Side-chain chemistry of a nanobody against an XRE-family helix-turn-helix domain

A surface that mixes charged and nonpolar groups poses a chemical problem: a binder must cover the nonpolar parts without stripping water from charges it cannot pair. The target here, the helix-turn-helix domain of an XRE-family DNA-binding transcriptional regulator from Bacillales, offered such a mixture across its helices and loops. All structures and binding outcomes below were computed, not measured.

Target sequence: MGTAIKGNVDRLLKEKGWTRYRLSKESGVSMTVIYSLDKKESGPTADTLVKMADALGSTVDALVR

Starting nanobody: QVQLVESGGGLVQPGGRLRLSCAASGFTFSDYVMQWYRQSPGTERELVAAISPSGSDTDYGDSVKGRFTISRDNAKTTVYLEMNSLKPEDTATYYCSAAYGIDDYWGRGTQVTVSS

Structure prediction before any mutation:
Amino acid sequence: MGTAIKGNVDRLLKEKGWTRYRLSKESGVSMTVIYSLDKKESGPTADTLVKMADALGSTVDALVR
Amino acid sequence: QVQLVESGGGLVQPGGRLRLSCAASGFTFSDYVMQWYRQSPGTERELVAAISPSGSDTDYGDSVKGRFTISRDNAKTTVYLEMNSLKPEDTATYYCSAAYGIDDYWGRGTQVTVSS
Repeated sequence: MGTAIKGNVDRLLKEKGWTRYRLSKESGVSMTVIYSLDKKESGPTADTLVKMADALGSTVDALVR
Repeated sequence: QVQLVESGGGLVQPGGRLRLSCAASGFTFSDYVMQWYRQSPGTERELVAAISPSGSDTDYGDSVKGRFTISRDNAKTTVYLEMNSLKPEDTATYYCSAAYGIDDYWGRGTQVTVSS
């Protein structure tokens, strides 16, 4: 799950020409969370996914699938 | 060629302090988020601290918050980790990392051992 989320986020960032740092600023999600998306511990919270999706102009479904 | 070289590790008693340095070359350092990670044998690599390109924003893992301070000197292309109130649980190999767009670069690590 975390690997898929990292991959989808990275793909969307590449499309927008954004860094992960810019995602942190635009979404309000901390740098530690953004840089640890594929961590084996529990994945991002639903709130985190919504914030990232909104900033990226996408959907939670696009991030998790 | 990107290079990240960590230094400053060593053996220290509980309650002690160390300052790690990471000298960077081969990229435009001032554009990068710089990070410190750590890993003990048999565990996953843990993000310890991150610092924004300008140095104005910092973030820390919960286990080190209040004890560790990340800083950077963009003129010297170096990132630092000041570690205070060290505990045996802080024993790990510490890695410097640079986030380039969506790519990561890694140093070879420096060992920190906290033991009485």

Residues were numbered sequentially along each chain, not by an antibody scheme. Every mutation was made in the binder, and each variant was built on and compared with the working design, the best so far. The starting nanobody had no reliably modeled binding position.

(1) The predicted affinity of the CDR2 variant p.Asp57Met/p.Asp59Tyr sank below that of the starting design. Two carboxylates gave way to larger, uncharged side chains, but neither design docked convincingly, so no contacts could explain the decline.

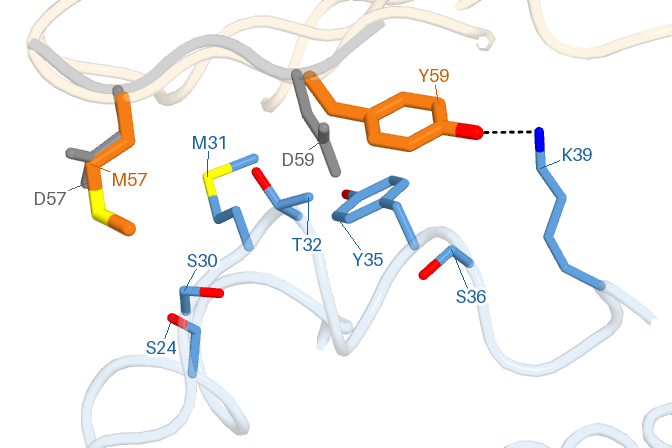
The p.Asp57Met/p.Asp59Tyr sites near target Met31, Thr32 and Tyr35, with old side chains in gray, new ones in orange and target residues in blue. In every panel, a dashed line is a polar contact in that particular model; the text counts only contacts that most of the models share.

(2) Against the same working design, p.Val33Tyr/p.Ile102Asp was predicted to be the weaker binder. It put an aromatic ring in CDR1 and a charge in CDR3. The placement remained uncertain, and the two effects could not be separated.

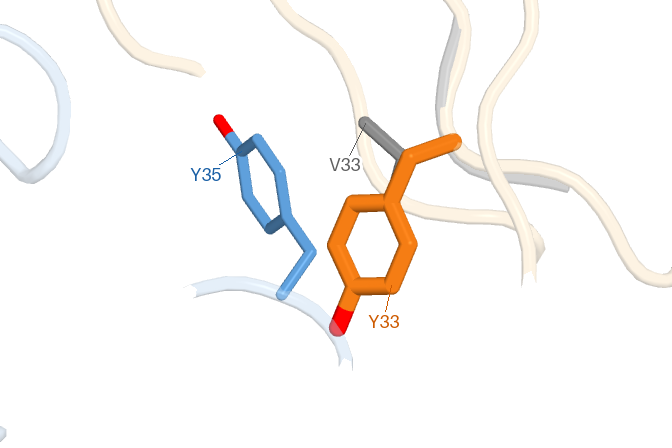
The p.Val33Tyr site with target Tyr35.

(3) The p.Gln35Ile/p.Ala99Asp variant was predicted to bind tighter and became the working design. A defined complex emerged, in which Ile35 of CDR1 packed against target Tyr35. Asp99 of CDR3 lay against target Arg20 and Tyr35, forming a salt bridge with the first and a hydrogen bond with the second. The pair plausibly served both the nonpolar ring and the polar groups of this helical patch.

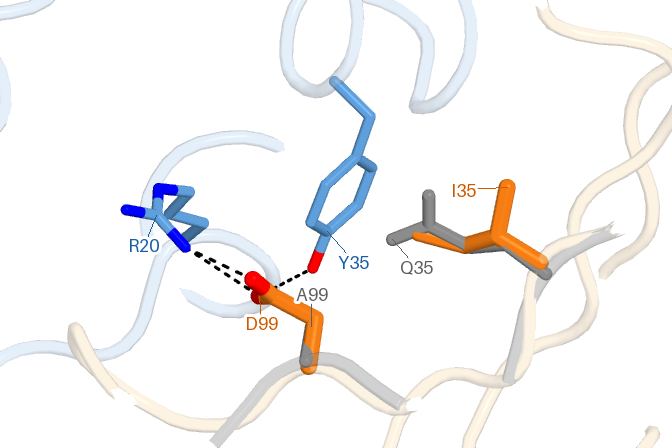
The p.Gln35Ile/p.Ala99Asp sites with target Arg20 and Tyr35.

(4) In modeled binding, p.Asp59Tyr underperformed the working design. Asp59 of CDR2 had hydrogen-bonded to target Ser30 and Thr32 and rested on Met31. Tyrosine instead packed on target Tyr35 and Ser36, while binder framework residues Tyr37 and Glu44 lost hydrogen bonds to the target backbone. The new packing apparently did not repay the lost polar contacts.

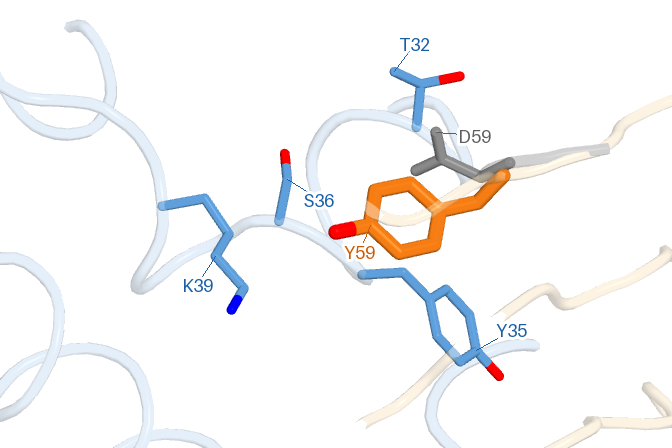
The p.Asp59Tyr site with target Thr32, Tyr35, Ser36 and Lys39.

(5) When p.Ile35Asp was modeled, the complex was greatly destabilized. Isoleucine had covered the ring of target Tyr35, whereas aspartate left no dependable binding position. Burying a carboxylate against that ring was probably costly.

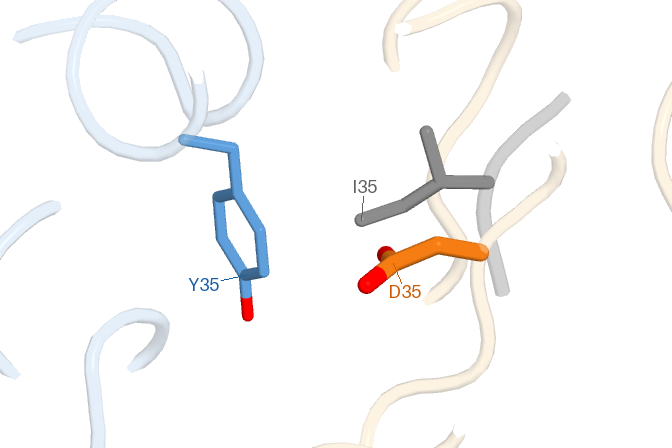
The p.Ile35Asp site with target Tyr35.

(6) Following p.Val33Phe, the binder was expected to hold the target far less tightly. Val33 of CDR1 had packed against both target Tyr21 and Tyr35. Phenylalanine was also nonpolar, yet the model no longer settled on a complex, suggesting too little room for a ring.

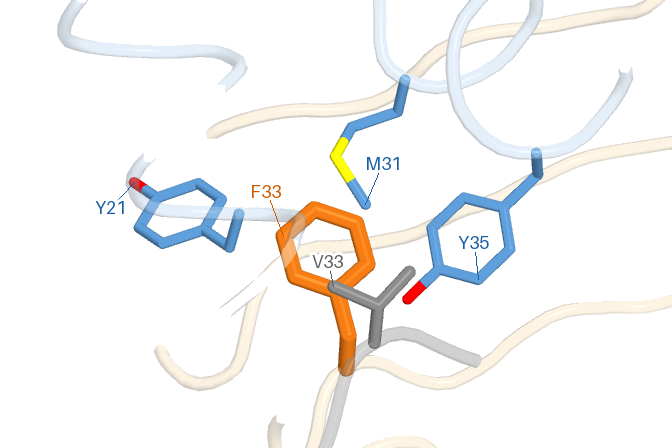
The p.Val33Phe site with target Tyr21, Met31 and Tyr35.

(7) The predicted affinity of p.Val33Leu/p.Asp99Arg fell below that of the working design. Leu33 kept target Tyr35 but traded Tyr21 for Met31, and binder Pro53 also left target Tyr21. Arg99 only grazed target Met31 and Thr32, with the salt bridge and hydrogen bond gone. Charge reversal beside target Arg20 was a likely cause, although leucine may have contributed.

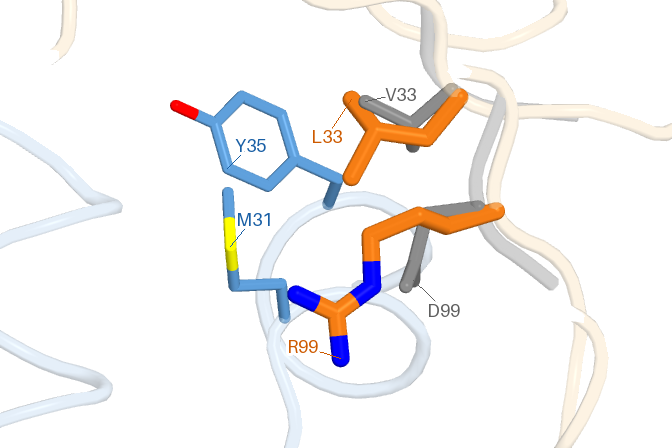
The p.Val33Leu/p.Asp99Arg sites with target Met31 and Tyr35.

(8) Compared with the working design, p.Gly101Tyr was predicted to be the stronger binder, and it was carried forward. Gly101 of CDR3 had offered only a backbone hydrogen bond to target Arg20. Tyrosine packed on the target loop at Gly17 and Trp18, and binder Glu44 gained packing on target Lys39. The ring probably covered surface that glycine had left bare.

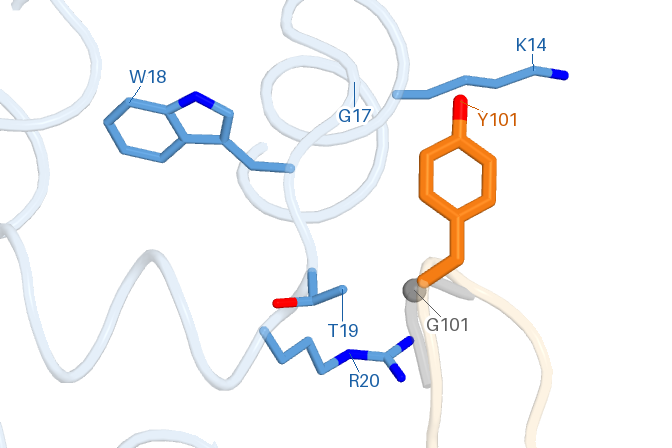
The p.Gly101Tyr site with target Gly17, Trp18, Thr19 and Arg20.

(9) The p.Ser52Pro variant was predicted to bind more weakly. Proline retained serine's packing on target Tyr21 and added Met31. However, binder Asp57 lost its hydrogen bond to target Tyr21, and binder Leu47 came off target Tyr35. The rigid residue may have shifted CDR2 and the neighboring framework.

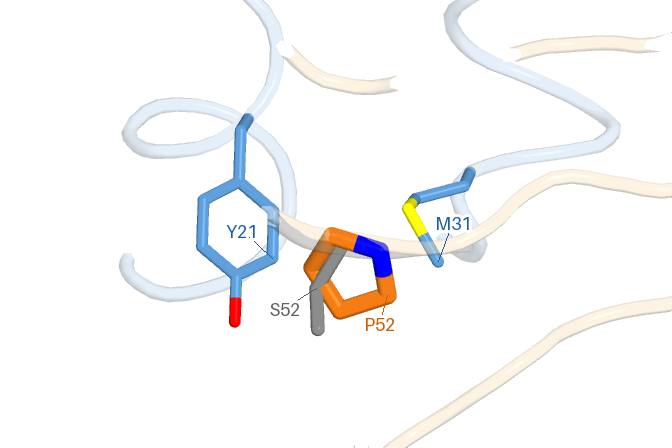
The p.Ser52Pro site with target Tyr21 and Met31.

(10) In predicted binding, p.Ile35Met/p.Asp99Tyr fell far short of the working design. Both new side chains packed on target Tyr35, but position 99 lost its hydrogen bond to that residue and its salt bridge to target Arg20. Binder Glu44 also lost its hold on the target loop from Lys39 to Glu41. Packing seemed a poor substitute for the ion pair, though methionine's share was unresolved.

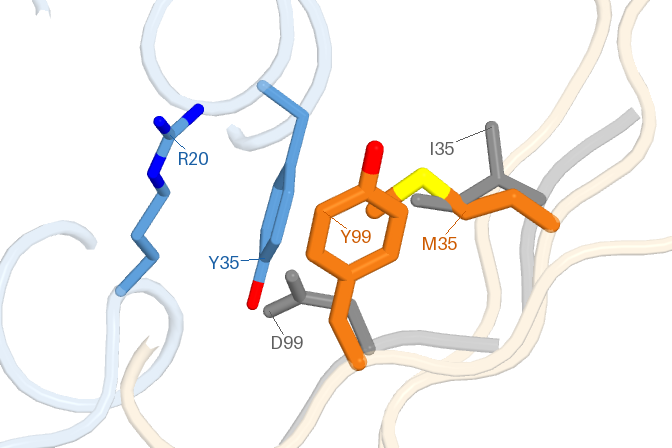
The p.Ile35Met/p.Asp99Tyr sites with target Arg20 and Tyr35.

(11) When p.Ile102Asp/p.Asp103Ser was modeled, the complex was greatly stabilized, and this variant became the working design. In CDR3, Ile102 had packed on target Asp10, whereas Asp102 just brushed target Lys14. Asp103 had grazed target Arg20, and Ser103 made no lasting contact. Binder Tyr101 gained a hydrogen bond to the backbone of target Gly17. Moving the charge may have seated CDR3 better, but these sparse contacts did not fully explain so large a gain.

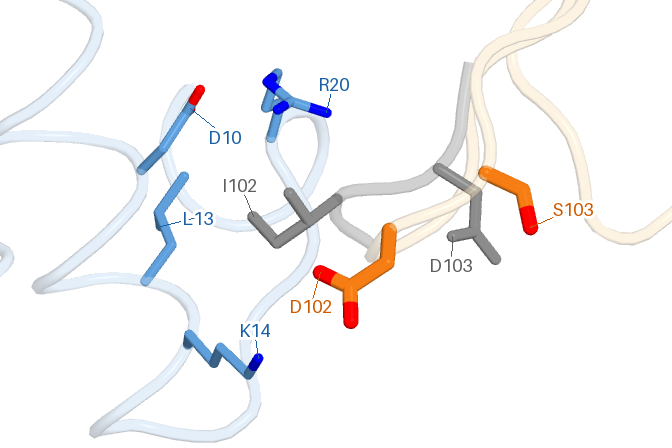
The p.Ile102Asp/p.Asp103Ser sites with target Asp10, Leu13, Lys14 and Arg20.

(12) With p.Ser52Asn/p.Tyr100Phe, binding was expected to be much looser. Asn52 kept the packing on target Tyr21 and added a hydrogen bond to it. In CDR3, however, Tyr100 had packed on target Thr19, while Phe100 merely skimmed target Arg20. Framework contacts with target Tyr35 and Lys39 also disappeared. Either mutation could have displaced the binder.

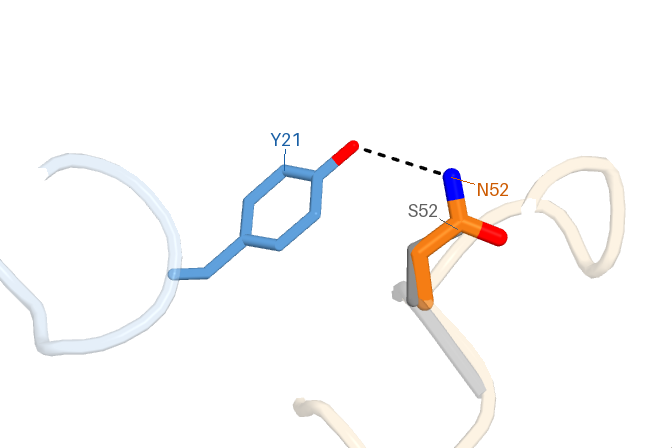
The p.Ser52Asn site with target Tyr21.

(13) The predicted affinity of p.Tyr100Leu/p.Tyr101Val dropped far below that of the working design. Leu100 left target Thr19 and scarcely reached Arg20. Val101 lost tyrosine's packing on target Trp18 and Thr19, along with the hydrogen bonds to Gly17 and Arg20. Binder Val33 and Asp59 gained contacts around target Met31, but the smaller aliphatic residues apparently could not hold CDR3 against the target loop.

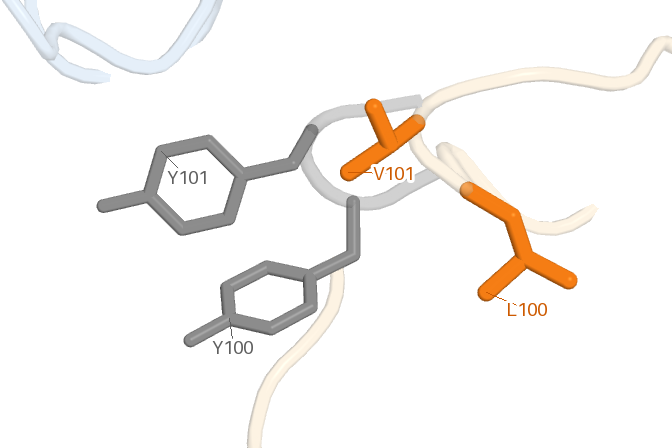
The binder's p.Tyr100Leu/p.Tyr101Val sites.

(14) Relative to the working design, p.Ser52Gln/p.Tyr101Thr was predicted to be a far weaker binder. Ser52 had rested on target Tyr21 and Tyr101 on the loop from Gly17 to Thr19, but the variant had no credible placement. Glutamine may have crowded the first site, and threonine was probably too short for the second.

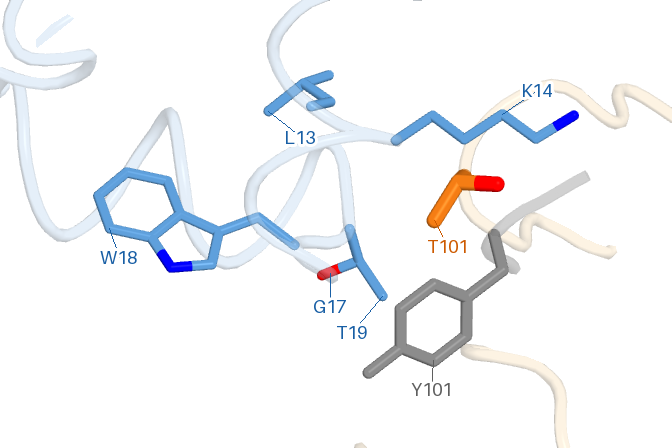
The p.Tyr101Thr site with target Lys14, Gly17, Trp18 and Thr19.

(15) The p.Ile35Ser/p.Asp57Asn variant was predicted to bind much more weakly, and it too lacked a defined complex. Serine removed nonpolar bulk from beside target Tyr35. Asp57 had hydrogen-bonded to target Tyr21 and formed a salt bridge with Lys25, an ion pair that neutral asparagine could not make. Either loss might have sufficed.

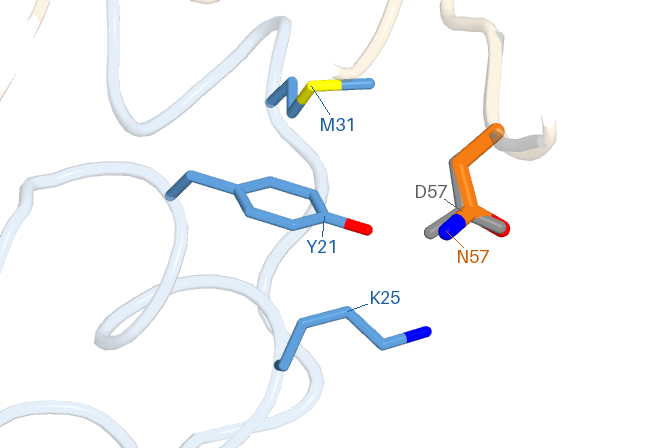
The p.Asp57Asn site with target Tyr21, Lys25 and Met31.

(16) In modeled binding, the CDR2 variant p.Pro53Arg/p.Asp59Gly trailed the working design badly. Pro53 had packed on target Tyr21, whereas arginine found no stable partner. Asp59 had rested on target Met31 and hydrogen-bonded to its backbone, while glycine only grazed Met31 and Thr32. Binder Tyr101 also lost its bond to target Gly17. The combined losses probably outweighed new packing of binder Asp57 on target Met31.

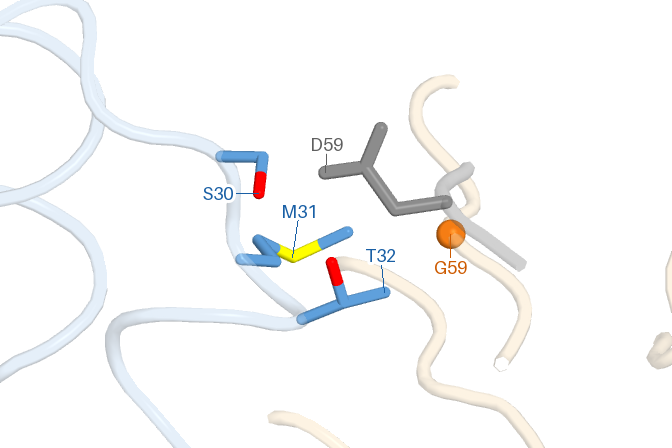
The p.Asp59Gly site with target Ser30, Met31 and Thr32.

(17) When the reversion p.Asp99Ala was modeled, the complex was strongly destabilized. Alanine still packed on target Tyr35, but the hydrogen bond to it and all contact with target Arg20 were lost. This single change isolated the contribution of Asp99 and pointed to its carboxylate as the important feature.

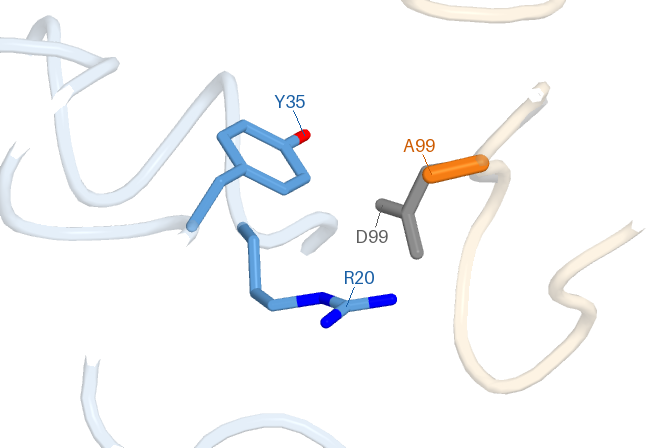
The p.Asp99Ala site with target Arg20 and Tyr35.

The best design was therefore variant 11, which carried p.Gln35Ile/p.Ala99Asp/p.Gly101Tyr/p.Ile102Asp/p.Asp103Ser. It had a confidently modeled interface and was predicted to bind far better than the starting nanobody.

Final sequence: QVQLVESGGGLVQPGGRLRLSCAASGFTFSDYVMIWYRQSPGTERELVAAISPSGSDTDYGDSVKGRFTISRDNAKTTVYLEMNSLKPEDTATYYCSADYYDSDYWGRGTQVTVSS

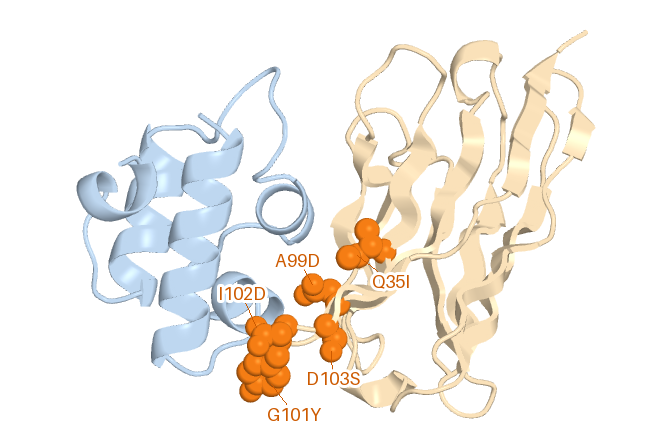
The whole final complex, with the target in pale blue, the binder in pale orange and the side chains that differ from the start as orange spheres.

The predictions favored a compact nonpolar patch bordered by matched polar groups. Binder Val33 and Ile35 covered target Tyr35, with Val33 also reaching Tyr21. Single mutations supported a carboxylate at binder position 99 for target Arg20 and Tyr35, a tyrosine at 101 for the target loop at Gly17 and Trp18, and aspartate over tyrosine at 59, beside target Met31. Evidence from paired mutations favored keeping binder Tyr100 on target Thr19, Pro53 on Tyr21 and Asp57 on Tyr21 and Lys25. Asp102 and Ser103 were favored as a pair. The binder framework completed the interface, with Tyr37 and Leu47 at target Tyr35, Glu44 at Lys39 and Lys40, and Arg45 paired with Asp38.

The predictions disfavored larger residues at binder position 33, polar ones at 35, replacement of the small Ser52, loss or reversal of the charge at 99, and shrinking the CDR3 tyrosines. A new contact was of little predicted use when it came at the cost of established ones.